# Designing a minibinder for a cyanobacterial NYN domain

The surface this binder covers is mostly helical, with a little strand and loop at its edges, and it mixes hydrophobic side chains with charged ones. It belongs to an NYN domain-containing protein from Cyanobacteriota. The binder is a 66-residue miniprotein that lays two helices against it.

Target sequence: MQQQLAALKRLTSVPAKTGRGRVAIFIDGANLFYAIGELGIRIDYTKFLKYLVGDDTLFRAIYYTGVEAADEKQRGFLLWMRHHGFRVVSKPVLQRPDGSKKANLDVEMAMDIVSLAGQYDTVVLVGGDGDLACALHKVSDCRARVEVVSLRSMTSEALIDVADSYVDLEEIKGKICKV

Starting binder: NSSNSEAEAKAESYRRQLETVLEKFKALLKNGKDMDPETFSREMDSLVAEYIALKRKLAEVEAALQ

Predicted structure:
Amino acid sequence: MQQQLAALKRLTSVPAKTGRGRVAIFIDGANLFYAIGELGIRIDYTKFLKYLVGDDTLFRAIYYTGVEAADEKQRGFLLWMRHHGFRVVSKPVLQRPDGSKKANLDVEMAMDIVSLAGQYDTVVLVGGDGDLACALHKVSDCRARVEVVSLRSMTSEALIDVADSYVDLEEIKGKICKV
Amino acid sequence: NSSNSEAEAKAESYRRQLETVLEKFKALLKNGKDMDPETFSREMDSLVAEYIALKRKLAEVEAALQ
């Protein structure tokens, strides 16, 4: 049943074999940070962007992260990202007693996904947060192709269920890691 | 400079309004399955429109501060 429904959804929502059109990429920086730590790799973000876009057209790539005021290495990294094809959306990390962040980055990412609908043909979510499934479902109903790229162990089933394609970071780590 | 001070106050007001919109959007996403689907869709479209308008207004003010 579930496999049959997923296959049917792909047949009805996937456009012809001409490609993925305009690709919008939304990256959950914290999720990716912990995922690459789990995998024991360092990402080459130029290779990663090229992998995610493939032979299609990049509409926009957005990297979402919390920032700490005194972290010079992070600041340098984010500047590099801005010069290498990424927009950066950042908010200060507010230290809580439990270490939690006080940023609506996941909500802001969901809003960006939905508000840009119609300007892209394919959404790529690099992240595993099931709270984003509602946003992906919305744009799928607007005929966008939905792709999710994340570490399997850190990925909500809700995201896999809404995705037209799911890619486990472990399976592609050799294509996107620094040498 | 009182002109820059007014522009910075306006920018901060837009930023606070954007945060309010995002909090409402978060609540809508969390509570939407208990809502009438037509009402949910209208509220989502309204919040998205407000978000887009506020982002444009903020961008205009920030450009003027440069």

Every structure and binding effect described here is inferred by computation, and none is measured.

At the start, the binder's first helix sets L22 and F25 against a hydrophobic patch around the target's V107 and M111. Its second helix runs past the target's D112, S115 and K138. Each candidate makes one or two swaps in the baseline, meaning the best design so far, and is compared with it.

1. Is S41->D predicted to improve on the starting design? Yes, it is an improvement. Position 41, on the binder's second helix, only grazes the target's K138 as either serine or aspartate. Elsewhere, the binder's F25 loses its packing on the target's V107, and its L29 eases off the target's C134. The contacts don't explain the gain, though a negative charge near a lysine is plausibly helpful. D41 joins the baseline.

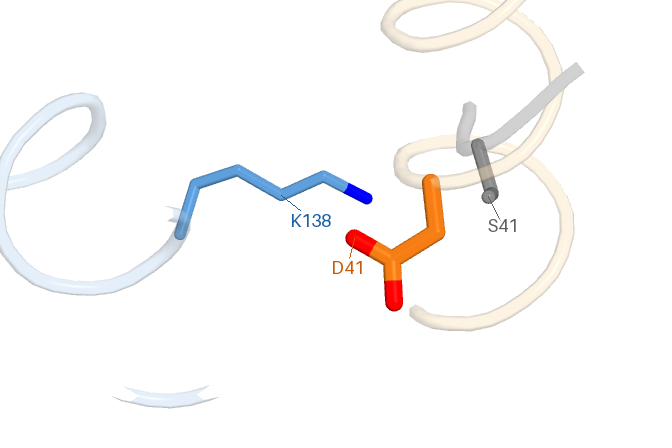
S41->D beside the target's K138, with the old side chain in gray, the new one in orange and target residues in blue. The close-ups each come from a single predicted structure, whose polar contacts are dashed; only those that persist from model to model count as bonds in the text.

2. Does pairing E19->A with I52->V weaken the modelled interaction? No, it is essentially unaffected. On the first helix, alanine gives up E19's salt bridge to the target's K91. On the second, valine just brushes the target's S115, where isoleucine packs against it. The binder's F25 also regains the target's V107. Neither surrendered contact looks essential, although the pair could hide offsetting effects. The baseline stays as it is.

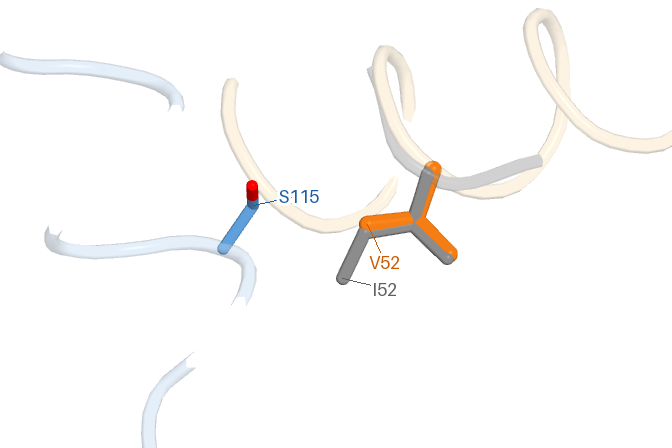
I52->V next to the target's S115.

3. Is the V48->A candidate expected to bind worse? No, better. Valine at this second-helix position packs against the target's V114 and S115, while alanine keeps only S115. A smaller side chain may let the helix settle more comfortably against the target, and alanine also suits a helix better than valine does. A48 is carried forward.

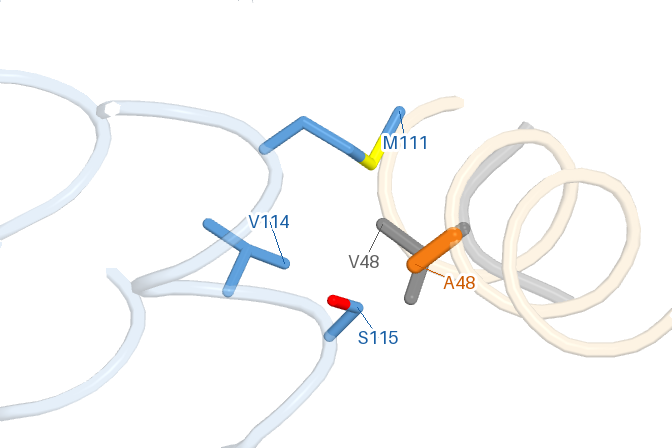
V48->A with the target's M111, V114 and S115.

4. Is predicted binding lost with L22->I? Yes, it declines sharply. From the first helix, leucine rests on the target's V107, E108 and M111. With isoleucine, the binder cannot be placed on the target with confidence, so there are no new contacts to read. The two side chains are equal in size, but isoleucine branches right beside the backbone, which suggests that shape matters here as well as hydrophobicity. L22 stays.

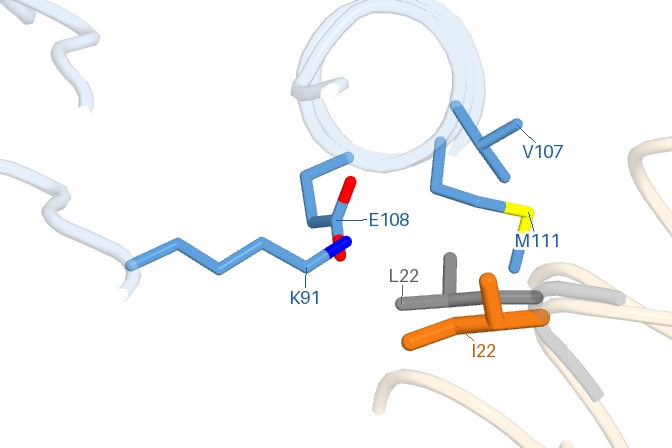
L22->I with the target's K91, V107, E108 and M111.

5. Does L29->R show enhanced computed affinity over the baseline? No, diminished. This first-helix leucine lightly touches the target's A110 and C134. Arginine forms a salt bridge with the target's D106, hydrogen-bonds to the backbone of D131, and packs on D131 and C134. The binder's Y51 and K55 gain contacts too. The richer network doesn't account for the drop, but perhaps it fails to repay the cost of pulling a charged group out of water. The baseline keeps L29.

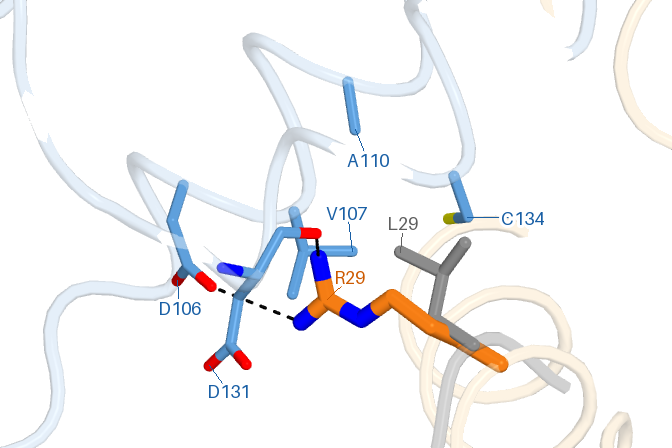
L29->R among the target's D106, V107, A110, D131 and C134.

6. Imagine a binder that differs from the baseline only by A7->L. How would its predicted affinity compare? It is roughly unchanged. Position 7 lies early in the first helix, and neither residue makes steady contact with the target. The extra hydrophobic bulk apparently has nothing on the target to work with, and the swap is not kept.

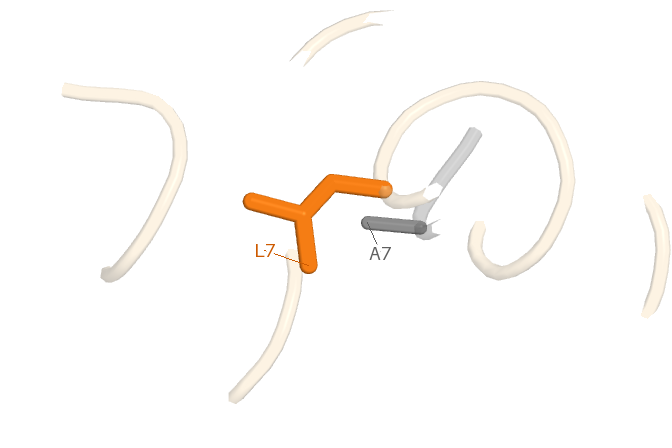
A7->L, with no target residue close enough to be drawn.

7. Would F40->I be an improvement in the prediction? No, it is roughly equal. Phenylalanine on the second helix packs against the target's C134, which isoleucine only skims. The salt bridge from the binder's E19 to the target's K91 also drops out. This spot seems to tolerate a smaller hydrophobic side chain without rewarding it, so F40 remains.

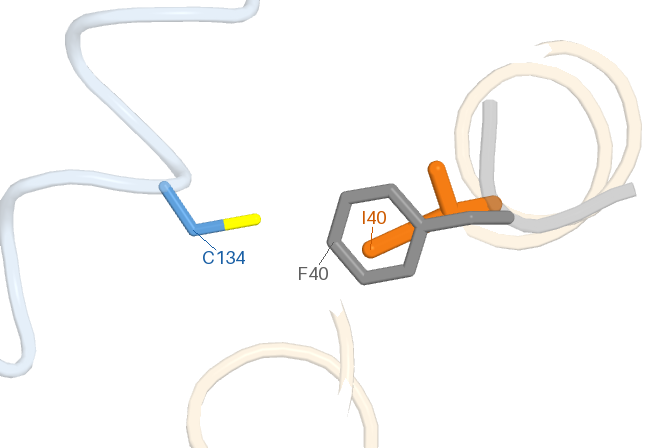
F40->I beside the target's C134.

8. Does K26->G weaken the computed interaction? No, it tightens. Lysine on the first helix packs against the target's V107, while glycine makes only glancing contact, and the binder's E19 again lets go of the target's K91. Glycine usually destabilizes a helix, and nothing in these contacts explains the gain. One possibility is that a long, charged side chain sits awkwardly against the hydrophobic valine. G26 enters the baseline.

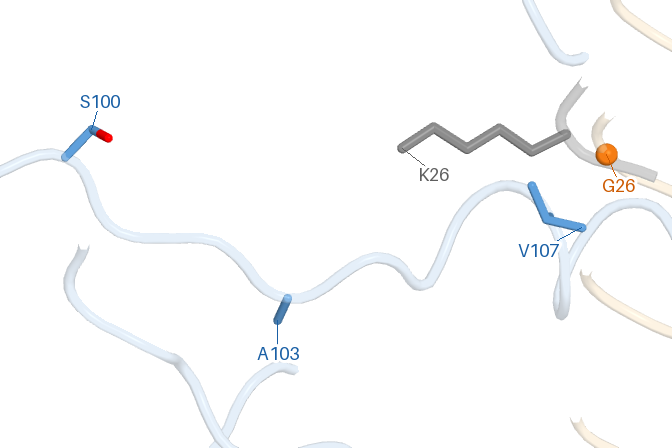
K26->G near the target's S100, A103 and V107.

9. Is a candidate with S46->Y and Y51->N expected to bind worse? Yes, worse. Both positions are on the second helix, and 46 has no steady target contact before or after. Y51 packs on the target's M111 and hydrogen-bonds to D112. Asparagine still meets M111 but bonds to S115 instead, while the binder's K55 picks up a salt bridge to D112. Losing the aromatic ring is the likelier cause, though the pair cannot settle that. Neither swap is kept.

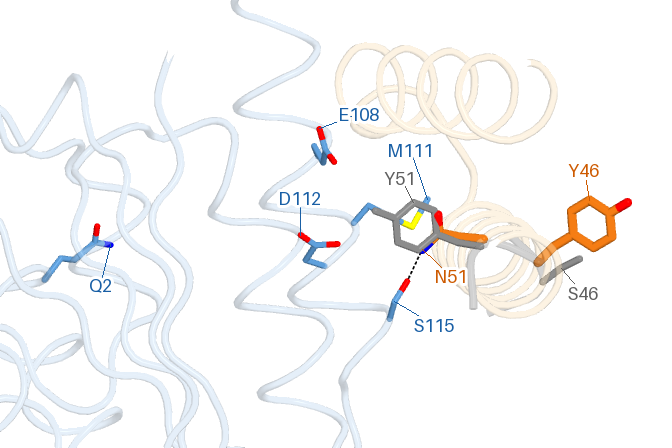
Y51->N and S46->Y with the target's Q2, E108, M111, D112 and S115.

10. Does modelled binding fall off when F25->L is combined with M44->N? Yes, steeply. In the baseline, F25 on the first helix covers the target's V107, A110, M111 and V114, and M44 on the second leans on K138. The candidate has no reliable bound arrangement. One swap shrinks a hydrophobic side chain and the other introduces a short polar one, so either or both could be responsible. The baseline is unchanged.

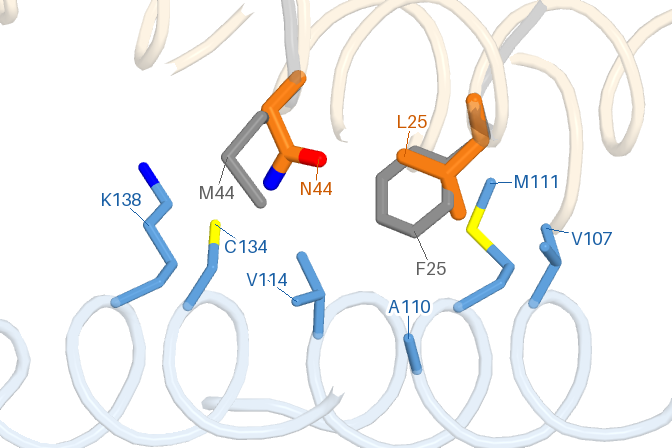
F25->L and M44->N, laid onto the baseline's pose, with the target's V107, A110, M111, V114, C134 and K138.

11. Does S46->T bring enhanced predicted affinity? No, it is comparable. Neither serine nor threonine holds a contact with the target from this second-helix position. The salt bridge between the binder's E19 and the target's K91 returns with no evident benefit, another hint that it counts for little. S46 stays.

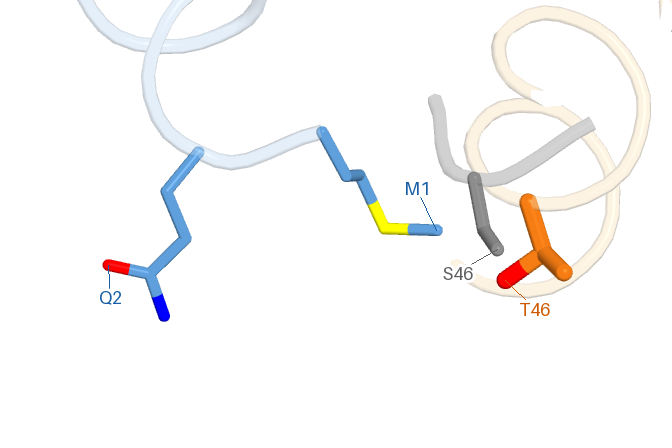
S46->T near the target's M1 and Q2.

12. Suppose the only difference from the baseline is Y51->V. How does the computed affinity compare? It is much lower. Valine still packs on the target's M111 but cannot make tyrosine's hydrogen bond to D112, and a new salt bridge from the binder's K55 to D112 does not rescue it. Both replacements at 51 are smaller and lack a ring, which suggests that tyrosine's reach and broad face matter against the methionine. Y51 is retained.

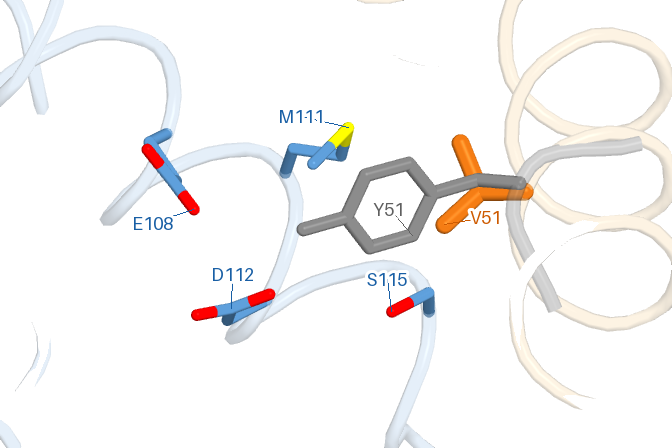
Y51->V with the target's E108, M111, D112 and S115.

13. Are D45->W and I52->R together predicted to improve on the baseline? Yes, they are. Both sit on the second helix. Tryptophan trades aspartate's salt bridge to the target's K138 for packing on V114, A117 and C142, a nonpolar patch suited to a large ring. Arginine keeps isoleucine's packing on the target's S115 and adds a hydrogen bond to its backbone. The binder's F40 and A48 gain packing on the target's K138 and V114 respectively, while Y51 loses its hydrogen bond to D112. The credit cannot be divided, and both swaps join the baseline.

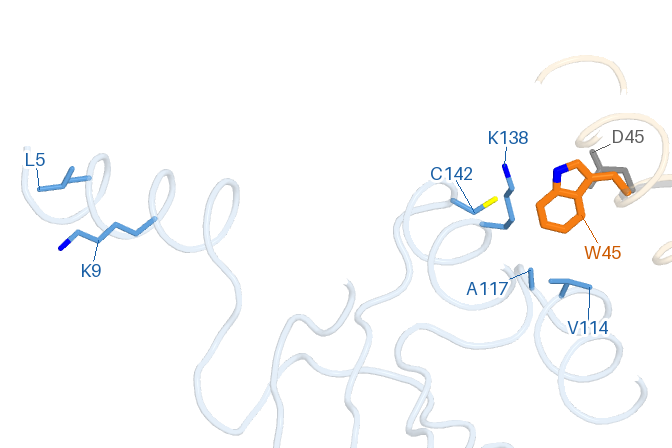
D45->W with the target's V114, A117, K138 and C142.

14. Does L22->N weaken the predicted interaction? Yes, greatly. Leucine's packing on the target's V107, E108 and M111 gives way to faint contacts with those residues and K91. The binder's A48 comes off the target's V114, although Y51 recovers its bond to D112. Asparagine is polar and isoleucine is differently branched, so the two results together suggest that this site needs both leucine's hydrophobicity and its shape. L22 remains.

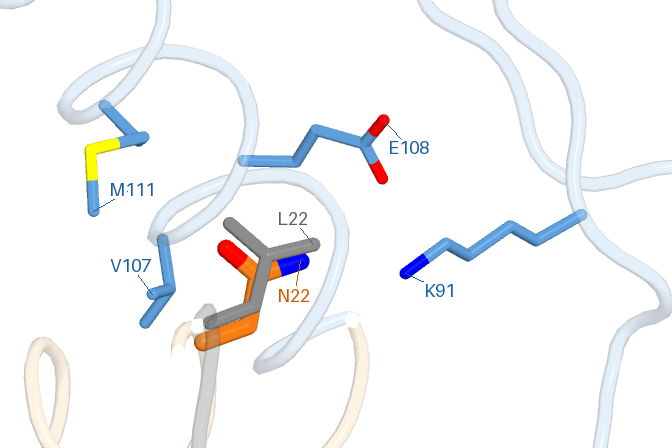
L22->N with the target's K91, V107, E108 and M111.

15. Is the F25->S candidate expected to bind worse? Yes, far worse. Phenylalanine spans the target's V107, A110 and M111, while serine reaches only M111. New contacts from the binder's M44 to the target's V114, and from Y51 to D112, do not compensate. Made alone, this swap points to F25 as an anchor, probably because its ring fills hydrophobic space that a small polar group leaves open. F25 is kept.

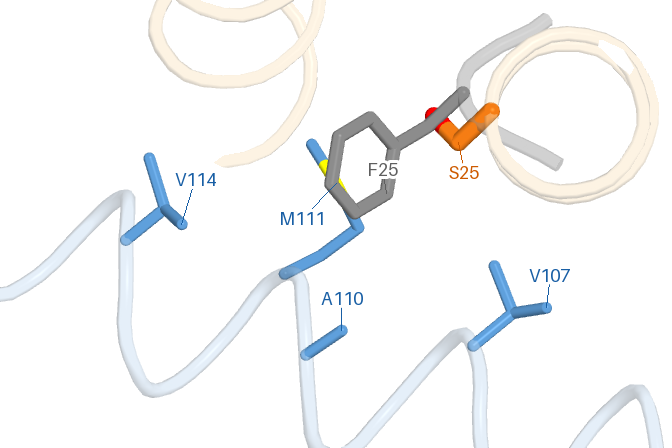
F25->S with the target's V107, A110, M111 and V114.

The best design overall is candidate 13, which carries K26->G, S41->D, D45->W, V48->A and I52->R. It is predicted to bind far better than the starting design, and its interface is modelled with confidence. In that model, the binder's D41 forms a salt bridge with the target's K138, which F40 and M44 also pack against.

Final binder: NSSNSEAEAKAESYRRQLETVLEKFGALLKNGKDMDPETFDREMWSLAAEYRALKRKLAEVEAALQ

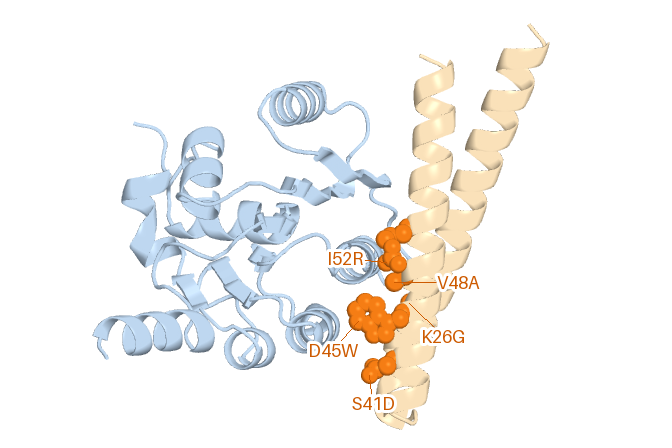
The whole final complex, with the target in pale blue, the binder in pale orange and the side chains that differ from the start as orange spheres.

So what does this target want from a binder? Above all, the predictions favor close hydrophobic cover of its V107, A110 and M111. The binder supplies that with leucine at 22, phenylalanine at 25 and tyrosine at 51. Tyrosine's ring probably matters more than its hydrogen bond, which the best design lacks.

Around that core, the predictions favor small residues at binder positions 26 and 48, facing the target's V107 and V114/S115, and aspartate at 41 near the target's K138. They also favor tryptophan at 45 over the target's V114, A117 and C142 together with arginine at 52 against its S115, a benefit seen only as a pair. The swaps tried alone at 7, 40 and 46 make little difference.

The changes to avoid, by these predictions, are smaller side chains at 25 or 51, a polar residue or a branch beside the backbone at 22, and arginine at 29. Extra salt bridges are no sure gain here, as several appear in candidates predicted to bind worse.